Side-chain requirements for a nanobody directed at YoeB

The chemical problem at this site on YoeB, a putative bacterial mRNA interferase, was one of mixed character. Hydrophobic side chains on strands and loops lay among acidic and basic residues, so a binder had to cover nonpolar surface while accommodating the polar groups beside it. All structures and binding outcomes described here were in silico predictions, and none was measured.

Target sequence: MPSDERPLKLTWTLAAWEDYQYWQSQDKKTLKRINALIQDCLRHPFEGIGKPEPLRENLSGFWSRRIDETHRLVYCVDGEALVVIACRYHY

Starting nanobody sequence: QVQLQESGGGLVEAGGSLRLSCLGSGLTKRIWATGWFRQAPGKEREFVASILPELGFTNYADSVKGRFTISRDNAKNTVYLQMSSLKPEDTAVYYCAGLRGPYTVVWGQGTQVTVSS

Folding the sequences together gives this model.
Amino acid sequence: MPSDERPLKLTWTLAAWEDYQYWQSQDKKTLKRINALIQDCLRHPFEGIGKPEPLRENLSGFWSRRIDETHRLVYCVDGEALVVIACRYHY
Amino acid sequence: QVQLQESGGGLVEAGGSLRLSCLGSGLTKRIWATGWFRQAPGKEREFVASILPELGFTNYADSVKGRFTISRDNAKNTVYLQMSSLKPEDTAVYYCAGLRGPYTVVWGQGTQVTVSS
Repeated sequence: MPSDERPLKLTWTLAAWEDYQYWQSQDKKTLKRINALIQDCLRHPFEGIGKPEPLRENLSGFWSRRIDETHRLVYCVDGEALVVIACRYHY
Repeated sequence: QVQLQESGGGLVEAGGSLRLSCLGSGLTKRIWATGWFRQAPGKEREFVASILPELGFTNYADSVKGRFTISRDNAKNTVYLQMSSLKPEDTAVYYCAGLRGPYTVVWGQGTQVTVSS
């Protein structure tokens, strides 16, 4: 198999990056979980760990995976990019 | 404290065009995405189009691809849906929606679009 470096680009909204920086400073365990979820998304964006679920009722094309009871990774795929929308809070 | 107001609906003949507007007020900051949904009588509400305001990425339902274009004007806090090549089956109430969290959506009041043959 070719390496997992195949070309789905990791892209962040500014809001998602601010969430990620919050975790970098506040909670290593949560940051490690988010990293694992993102790696899994890059390999198979619509299945895998964290109970991936589409946000159909809210807006089609967005997905969520569970970070923990309180927090969700929200993302979408735009052909060539995995776009991280948020990784803090869930409502 | 986000409020969305749609405008631009009306009656149009098949093959025609309309532009819907969604004006946001009262908030401004953490709307992750804005989109349009529609609901025809007796049917469930369905997704039409969405845009990520920050990155400009768009997504469309298959039924409208190539005919509808979503765009934004961040200075006016407005999202547009340009509808072209309209068909009678596009007749519906069109709703603007703003995603503020995975389970938190702000909805507008809706604007009627009627496409006659």

Residues were numbered sequentially along each chain, without an antibody numbering scheme. Initially, the binder's CDR1 and CDR2 covered the target's F62, V74, V83 and I85, its framework lay against the loop from N58 to S60, and its CDR3 reached L59, F62 and the C-terminus. Every mutation was made in the binder, and each mutant was compared with the template, the best design up to that point.

1. According to the prediction, P to N at position 102 made the binder better at holding the target. The CDR3 proline had rested on the target's H90 and Y91, whereas asparagine lay against Y89 and formed a backbone hydrogen bond with H90, as did the binder's G101. Proline lacks an amide hydrogen and restricts the chain, so its removal plausibly let the two backbones pair. This mutant became the template.

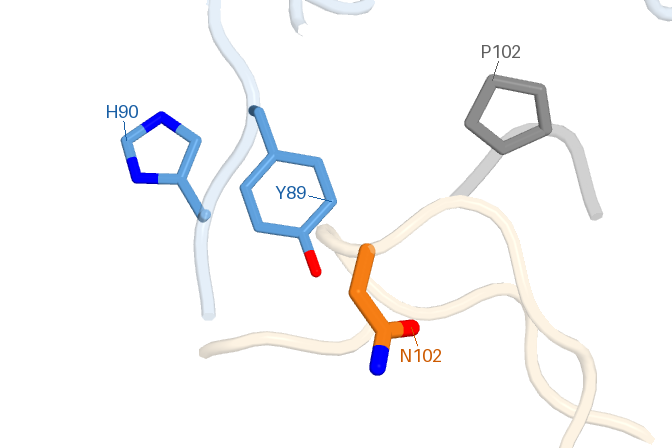
P to N at position 102 beside the target's Y89 and H90, with the old side chain gray, the new one orange and target residues blue. Each close-up shows one of several predicted models, with close polar atoms joined by dashes; only those that persist from model to model count as bonds in the text.

2. L to R at position 55 with Y to R at position 103 presumably left the binder inferior to the template in modelled binding. In CDR2, R55 exchanged leucine's contact with the target's T13 for a salt bridge to D78 and packing on V83. In CDR3, Y103 had lain against the target's R72, V74 and Y89 and hydrogen-bonded to the backbones of R72 and Y89, but arginine found no stable partner. The binder adopted a different pose, and the template was kept.

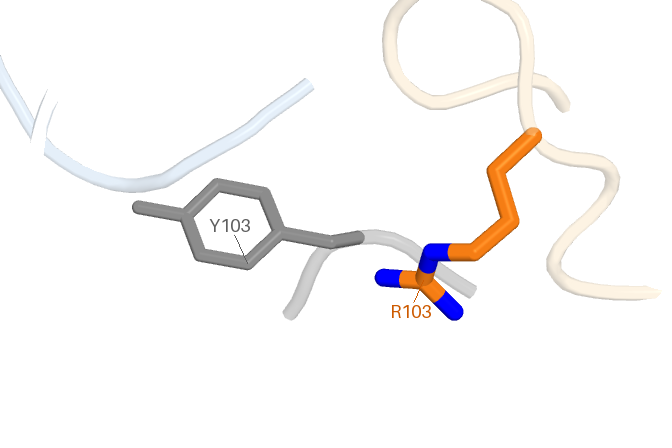
Y to R at position 103, with no target residue near enough to draw.

3. N to P at position 59 with Y to T at position 103 probably impaired binding severely, as computed. No reliable pose emerged. The binder's N59, in CDR2, had only grazed the target's S60, while Y103 had been extensively engaged. Either the missing ring or a backbone strained by proline could have been responsible.

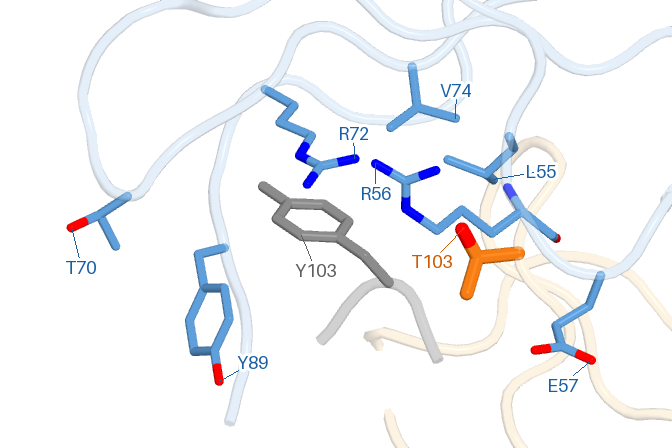
Y to T at position 103, laid onto the template's pose near the target's R72, V74 and Y89.

4. F to Y at position 57 was predicted to make the binder worse at holding the target. This CDR2 phenylalanine had packed against the target's D78 and V83; tyrosine hydrogen-bonded to D78 and contacted F62 and C76. However, the pose shifted, and the binder's G101 lost its backbone bond to the target's H90. Satisfying the hydroxyl may have cost better contacts elsewhere.

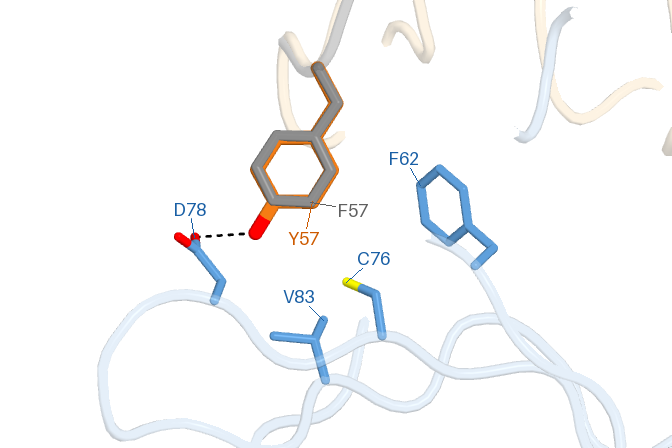
F to Y at position 57 among the target's F62, C76, D78 and V83.

5. In terms of predicted binding, L to T at position 99 with Y to R at position 103 made the binder far inferior to the template. The complex could not be modelled with confidence. The binder's L99, in CDR3, had lain against the target's L55 and L59, which a short, polar threonine would probably cover poorly, although its effect was inseparable from the loss of Y103.

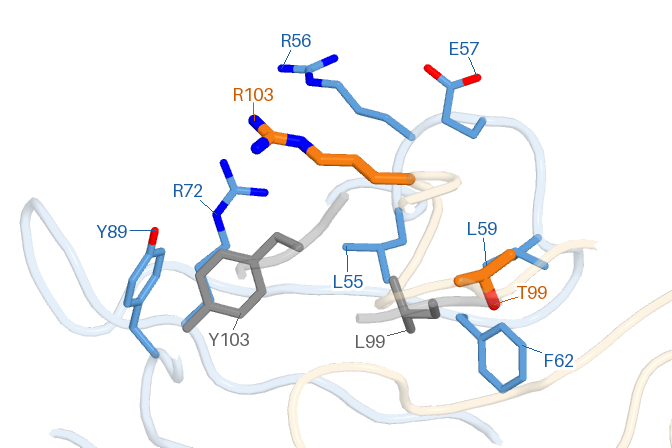
L to T at position 99 and Y to R at position 103, laid onto the template's pose near the target's L55, L59, R72 and Y89.

6. L to Y at position 99 probably caused a large loss of predicted binding. No dependable pose was found, so the contacts offered no explanation. In this template, the larger ring may not have fitted where leucine had met the target's L55 and L59.

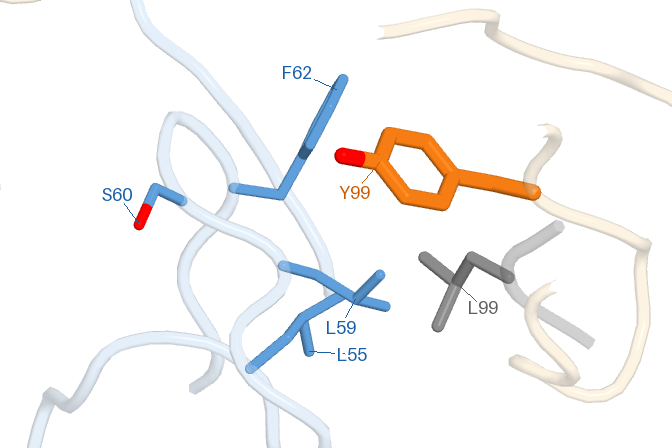
L to Y at position 99 near the target's L55, L59, S60 and F62.

7. According to the prediction, Y to L at position 103 weakened the binder's hold on the target. Leucine retained packing against the target's R72 but lost V74, Y89 and both hydrogen bonds. Hydrophobicity alone thus seemed insufficient at a position where tyrosine supplied both a broad ring and a hydroxyl.

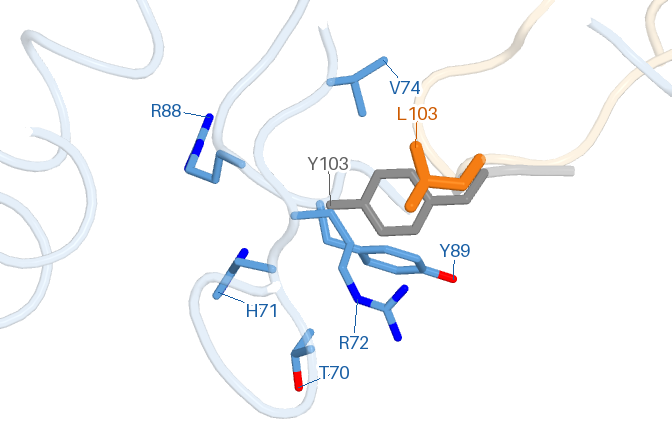
Y to L at position 103 beside the target's R72, V74 and Y89.

8. F to Y at position 57 with Y to L at position 103 presumably made the binder far inferior to the template in computed binding. No credible pose remained. Each mutation had been unfavorable alone, and disturbing contacts near the target's D78 and R72 simultaneously may have compounded the damage.

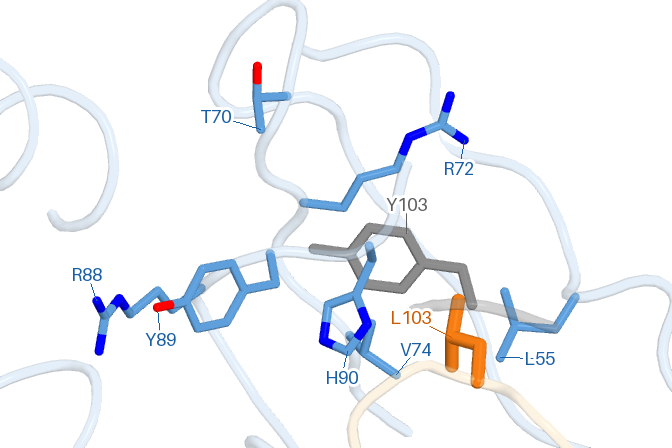
Y to L at position 103 near the target's R72, V74 and Y89.

9. G to R at position 101 probably impaired predicted binding greatly. The mutant could not be placed reliably on the target. Glycine had bonded to the target's H90 through its backbone, and this version of CDR3 may have been unable to accommodate a long side chain there.

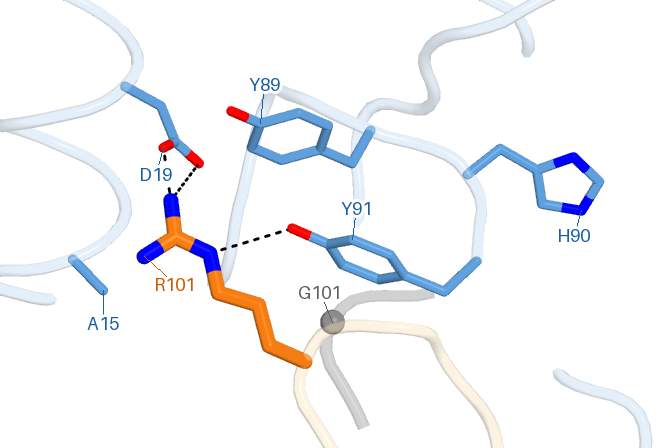
G to R at position 101 near the target's D19 and H90.

10. E to T at position 54 was predicted to make the binder much worse at holding the target, and it gave no trustworthy pose. The CDR2 glutamate had packed against the target's T13 and L14 and hydrogen-bonded to the backbones of L14 and A15. A carboxylate suits the free amide groups at the start of a helix, and threonine probably lacked the reach and charge to replace it.

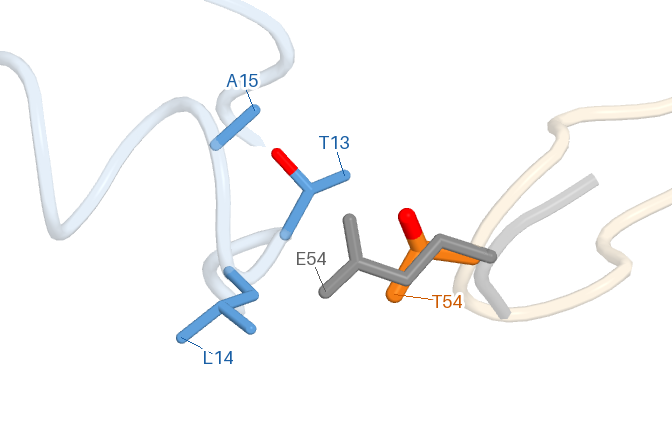
E to T at position 54, laid onto the template's pose beside the target's T13, L14 and A15.

11. In terms of modelled binding, G to D at position 56 left the binder roughly on par with the template. Neither residue at this CDR2 position made a persistent contact with the target, which probably explained the tolerance. The mutation was not retained.

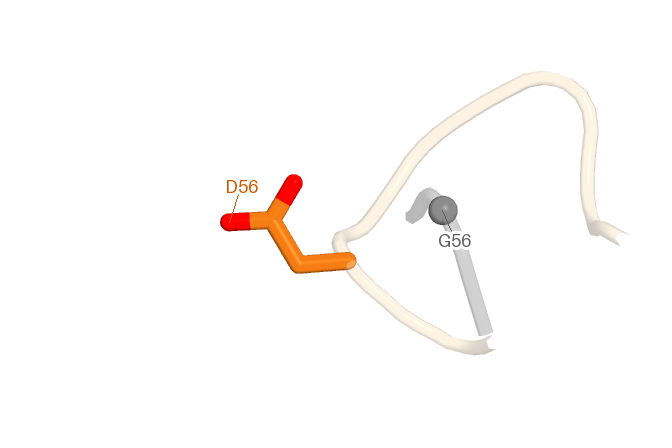
G to D at position 56, with no target residue within drawing range.

12. L to M at position 99 with Y to W at position 103 probably impaired binding heavily, by the computation. Although both mutations preserved broad chemical class, no convincing pose resulted. Tryptophan may have been too bulky beside the target's R72 and Y89, or methionine a poor match for its L55 and L59.

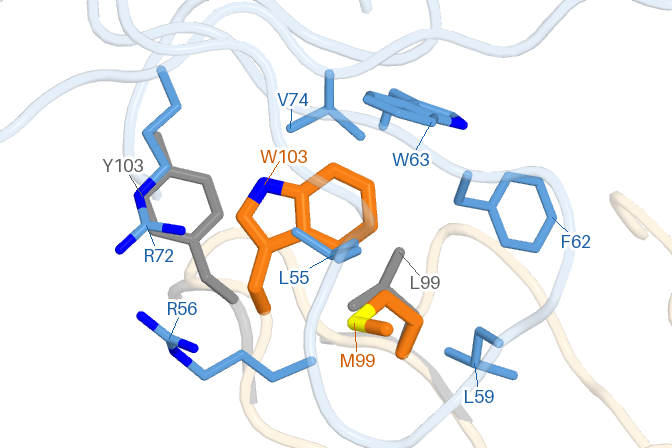
L to M at position 99 and Y to W at position 103, laid onto the template's pose near the target's L55, L59, R72 and V74.

13. According to the prediction, F to L at position 57 made the binder worse at holding the target. Phenylalanine's packing on the target's D78 and V83 gave way to glancing contacts with F62, C76 and D78 in a different pose. Together with the tyrosine result, this suggested a preference for a flat ring without a polar tip.

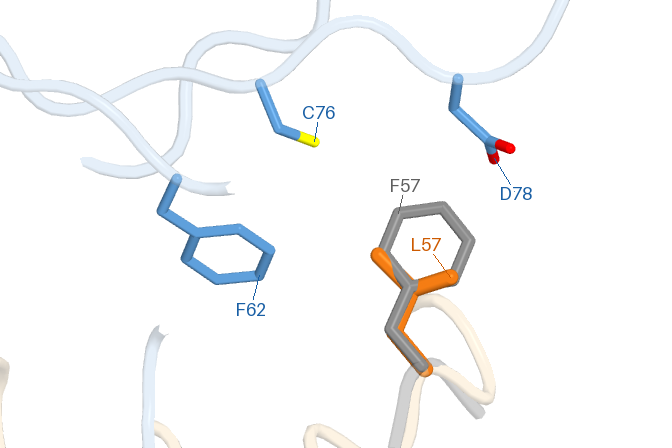
F to L at position 57 beside the target's F62, C76 and D78.

14. L to Y at position 99 with G to R at position 101 presumably made the binder superior to the template in predicted binding. Y99 packed against the target's L59, though no longer L55, which the binder's W32 now reached. R101 kept the backbone bond to the target's H90, added packing and another hydrogen bond there, and formed a salt bridge with D19. Each mutation had been highly unfavorable alone, so the gain belonged to the pair, perhaps through a reseating of CDR3; the contacts did not explain their interdependence. This mutant became the template.

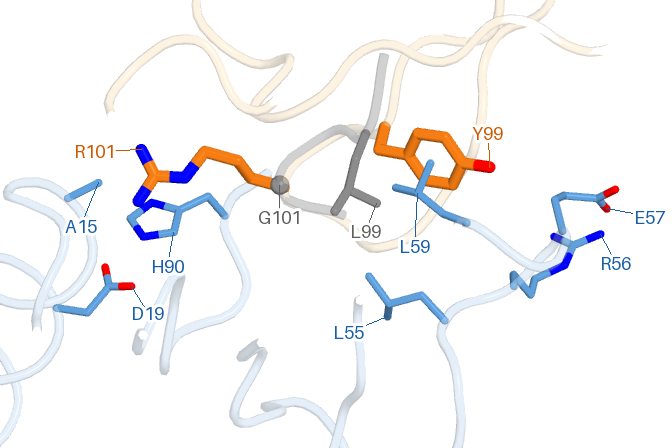
L to Y at position 99 and G to R at position 101 near the target's D19, L55, L59 and H90.

15. Y to E at position 99 probably impaired predicted binding severely, and no reliable pose was obtained. The mutation replaced a ring lying on the target's L59 with a carboxylate, which would be costly to bury there and might be repelled by the target's E57.

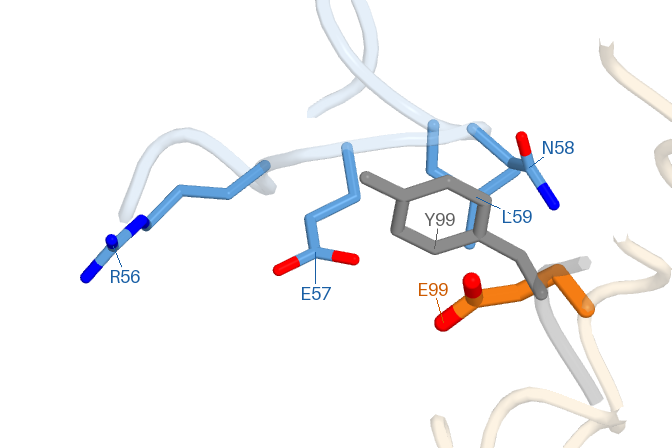
Y to E at position 99 near the target's E57 and L59.

16. R to G at position 30 with F to V at position 57 was predicted to make the binder much worse at holding the target. In CDR1, glycine lost arginine's packing on the target's Y91. In this template F57 had contacted the target's F62, C76 and D78, of which valine kept only D78. The binder's R101 also lost its hydrogen bonds to the target's H90. The two truncations could not be assessed separately.

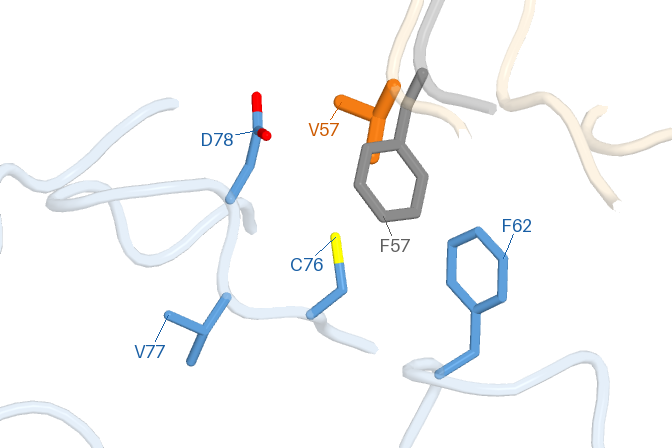
F to V at position 57 beside the target's F62, C76 and D78.

17. In terms of computed binding, V to D at position 105 made the binder far inferior to the template. The CDR3 valine had only brushed the target's E57, whereas aspartate formed a salt bridge with R56. Contacts were redistributed elsewhere, including the loss of binder R30 from target Y91 and of binder W32 from target V74. Desolvating the new charge, or placing it near the target's E57, may have outweighed the ion pair.

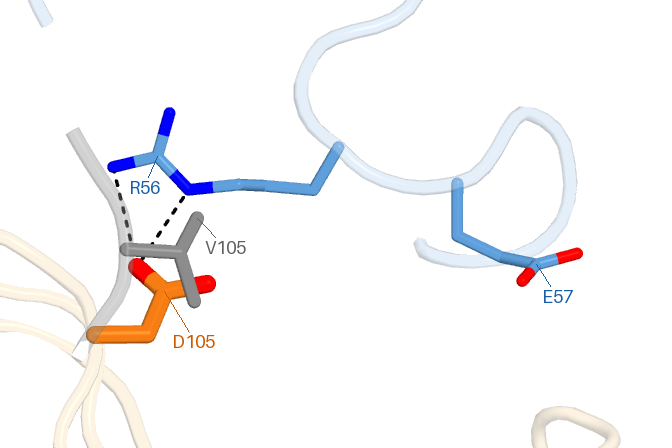
V to D at position 105 beside the target's R56 and E57.

18. W to L at position 32 with A to I at position 33 probably improved predicted binding greatly. In CDR1, tryptophan had spanned the target's L55, F62, V74 and I85, while leucine settled on I85 and A86. Isoleucine packed against the target's F62, where alanine had merely skimmed L59. The binder's Y99 also reached the target's V74, and its framework F37 regained L59. Redistributing bulk between the two positions plausibly fitted this hydrophobic surface better, although neither mutation was tested alone. Both were retained.

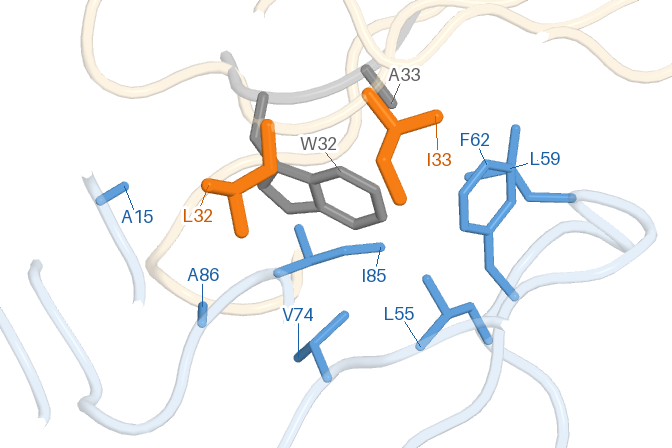
W to L at position 32 and A to I at position 33 among the target's F62, V74, I85 and A86.

Mutant 18 was the best design overall, carrying L32, I33, Y99, R101 and N102. Its interface was modelled with confidence, and its predicted binding far exceeded that of the starting nanobody.

Final nanobody sequence: QVQLQESGGGLVEAGGSLRLSCLGSGLTKRILITGWFRQAPGKEREFVASILPELGFTNYADSVKGRFTISRDNAKNTVYLQMSSLKPEDTAVYYCAGYRRNYTVVWGQGTQVTVSS

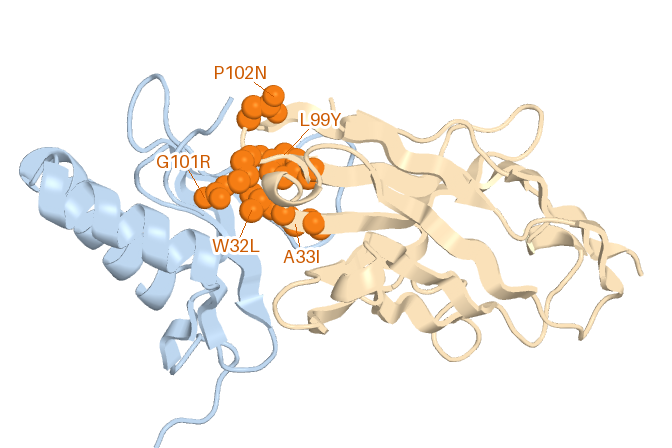
The final complex, with the target pale blue, the binder pale orange and side chains differing from the start shown as orange spheres.

The predictions favored nonpolar coverage of the target's L55, L59, F62, V74 and I85, supplied by the binder's L32, I33, L52 and Y99 with support from framework F37. They favored phenylalanine at binder position 57, over the target's D78 and V83, and glutamate at 54, against the helix backbone at L14. At the target's C-terminal end, they favored asparagine over proline at binder position 102, for backbone pairing with H90, and tyrosine at 103, for packing and hydrogen bonding with R72 and Y89. Arginine at binder position 101, bridging to the target's D19, was favored only alongside tyrosine at 99.

Conversely, the predictions disfavored acidic side chains at binder positions 99 and 105, threonine at 54, and every tested mutant that replaced F57 or Y103. A new salt bridge or hydrogen bond was no guarantee of better predicted binding when established contacts were lost with it.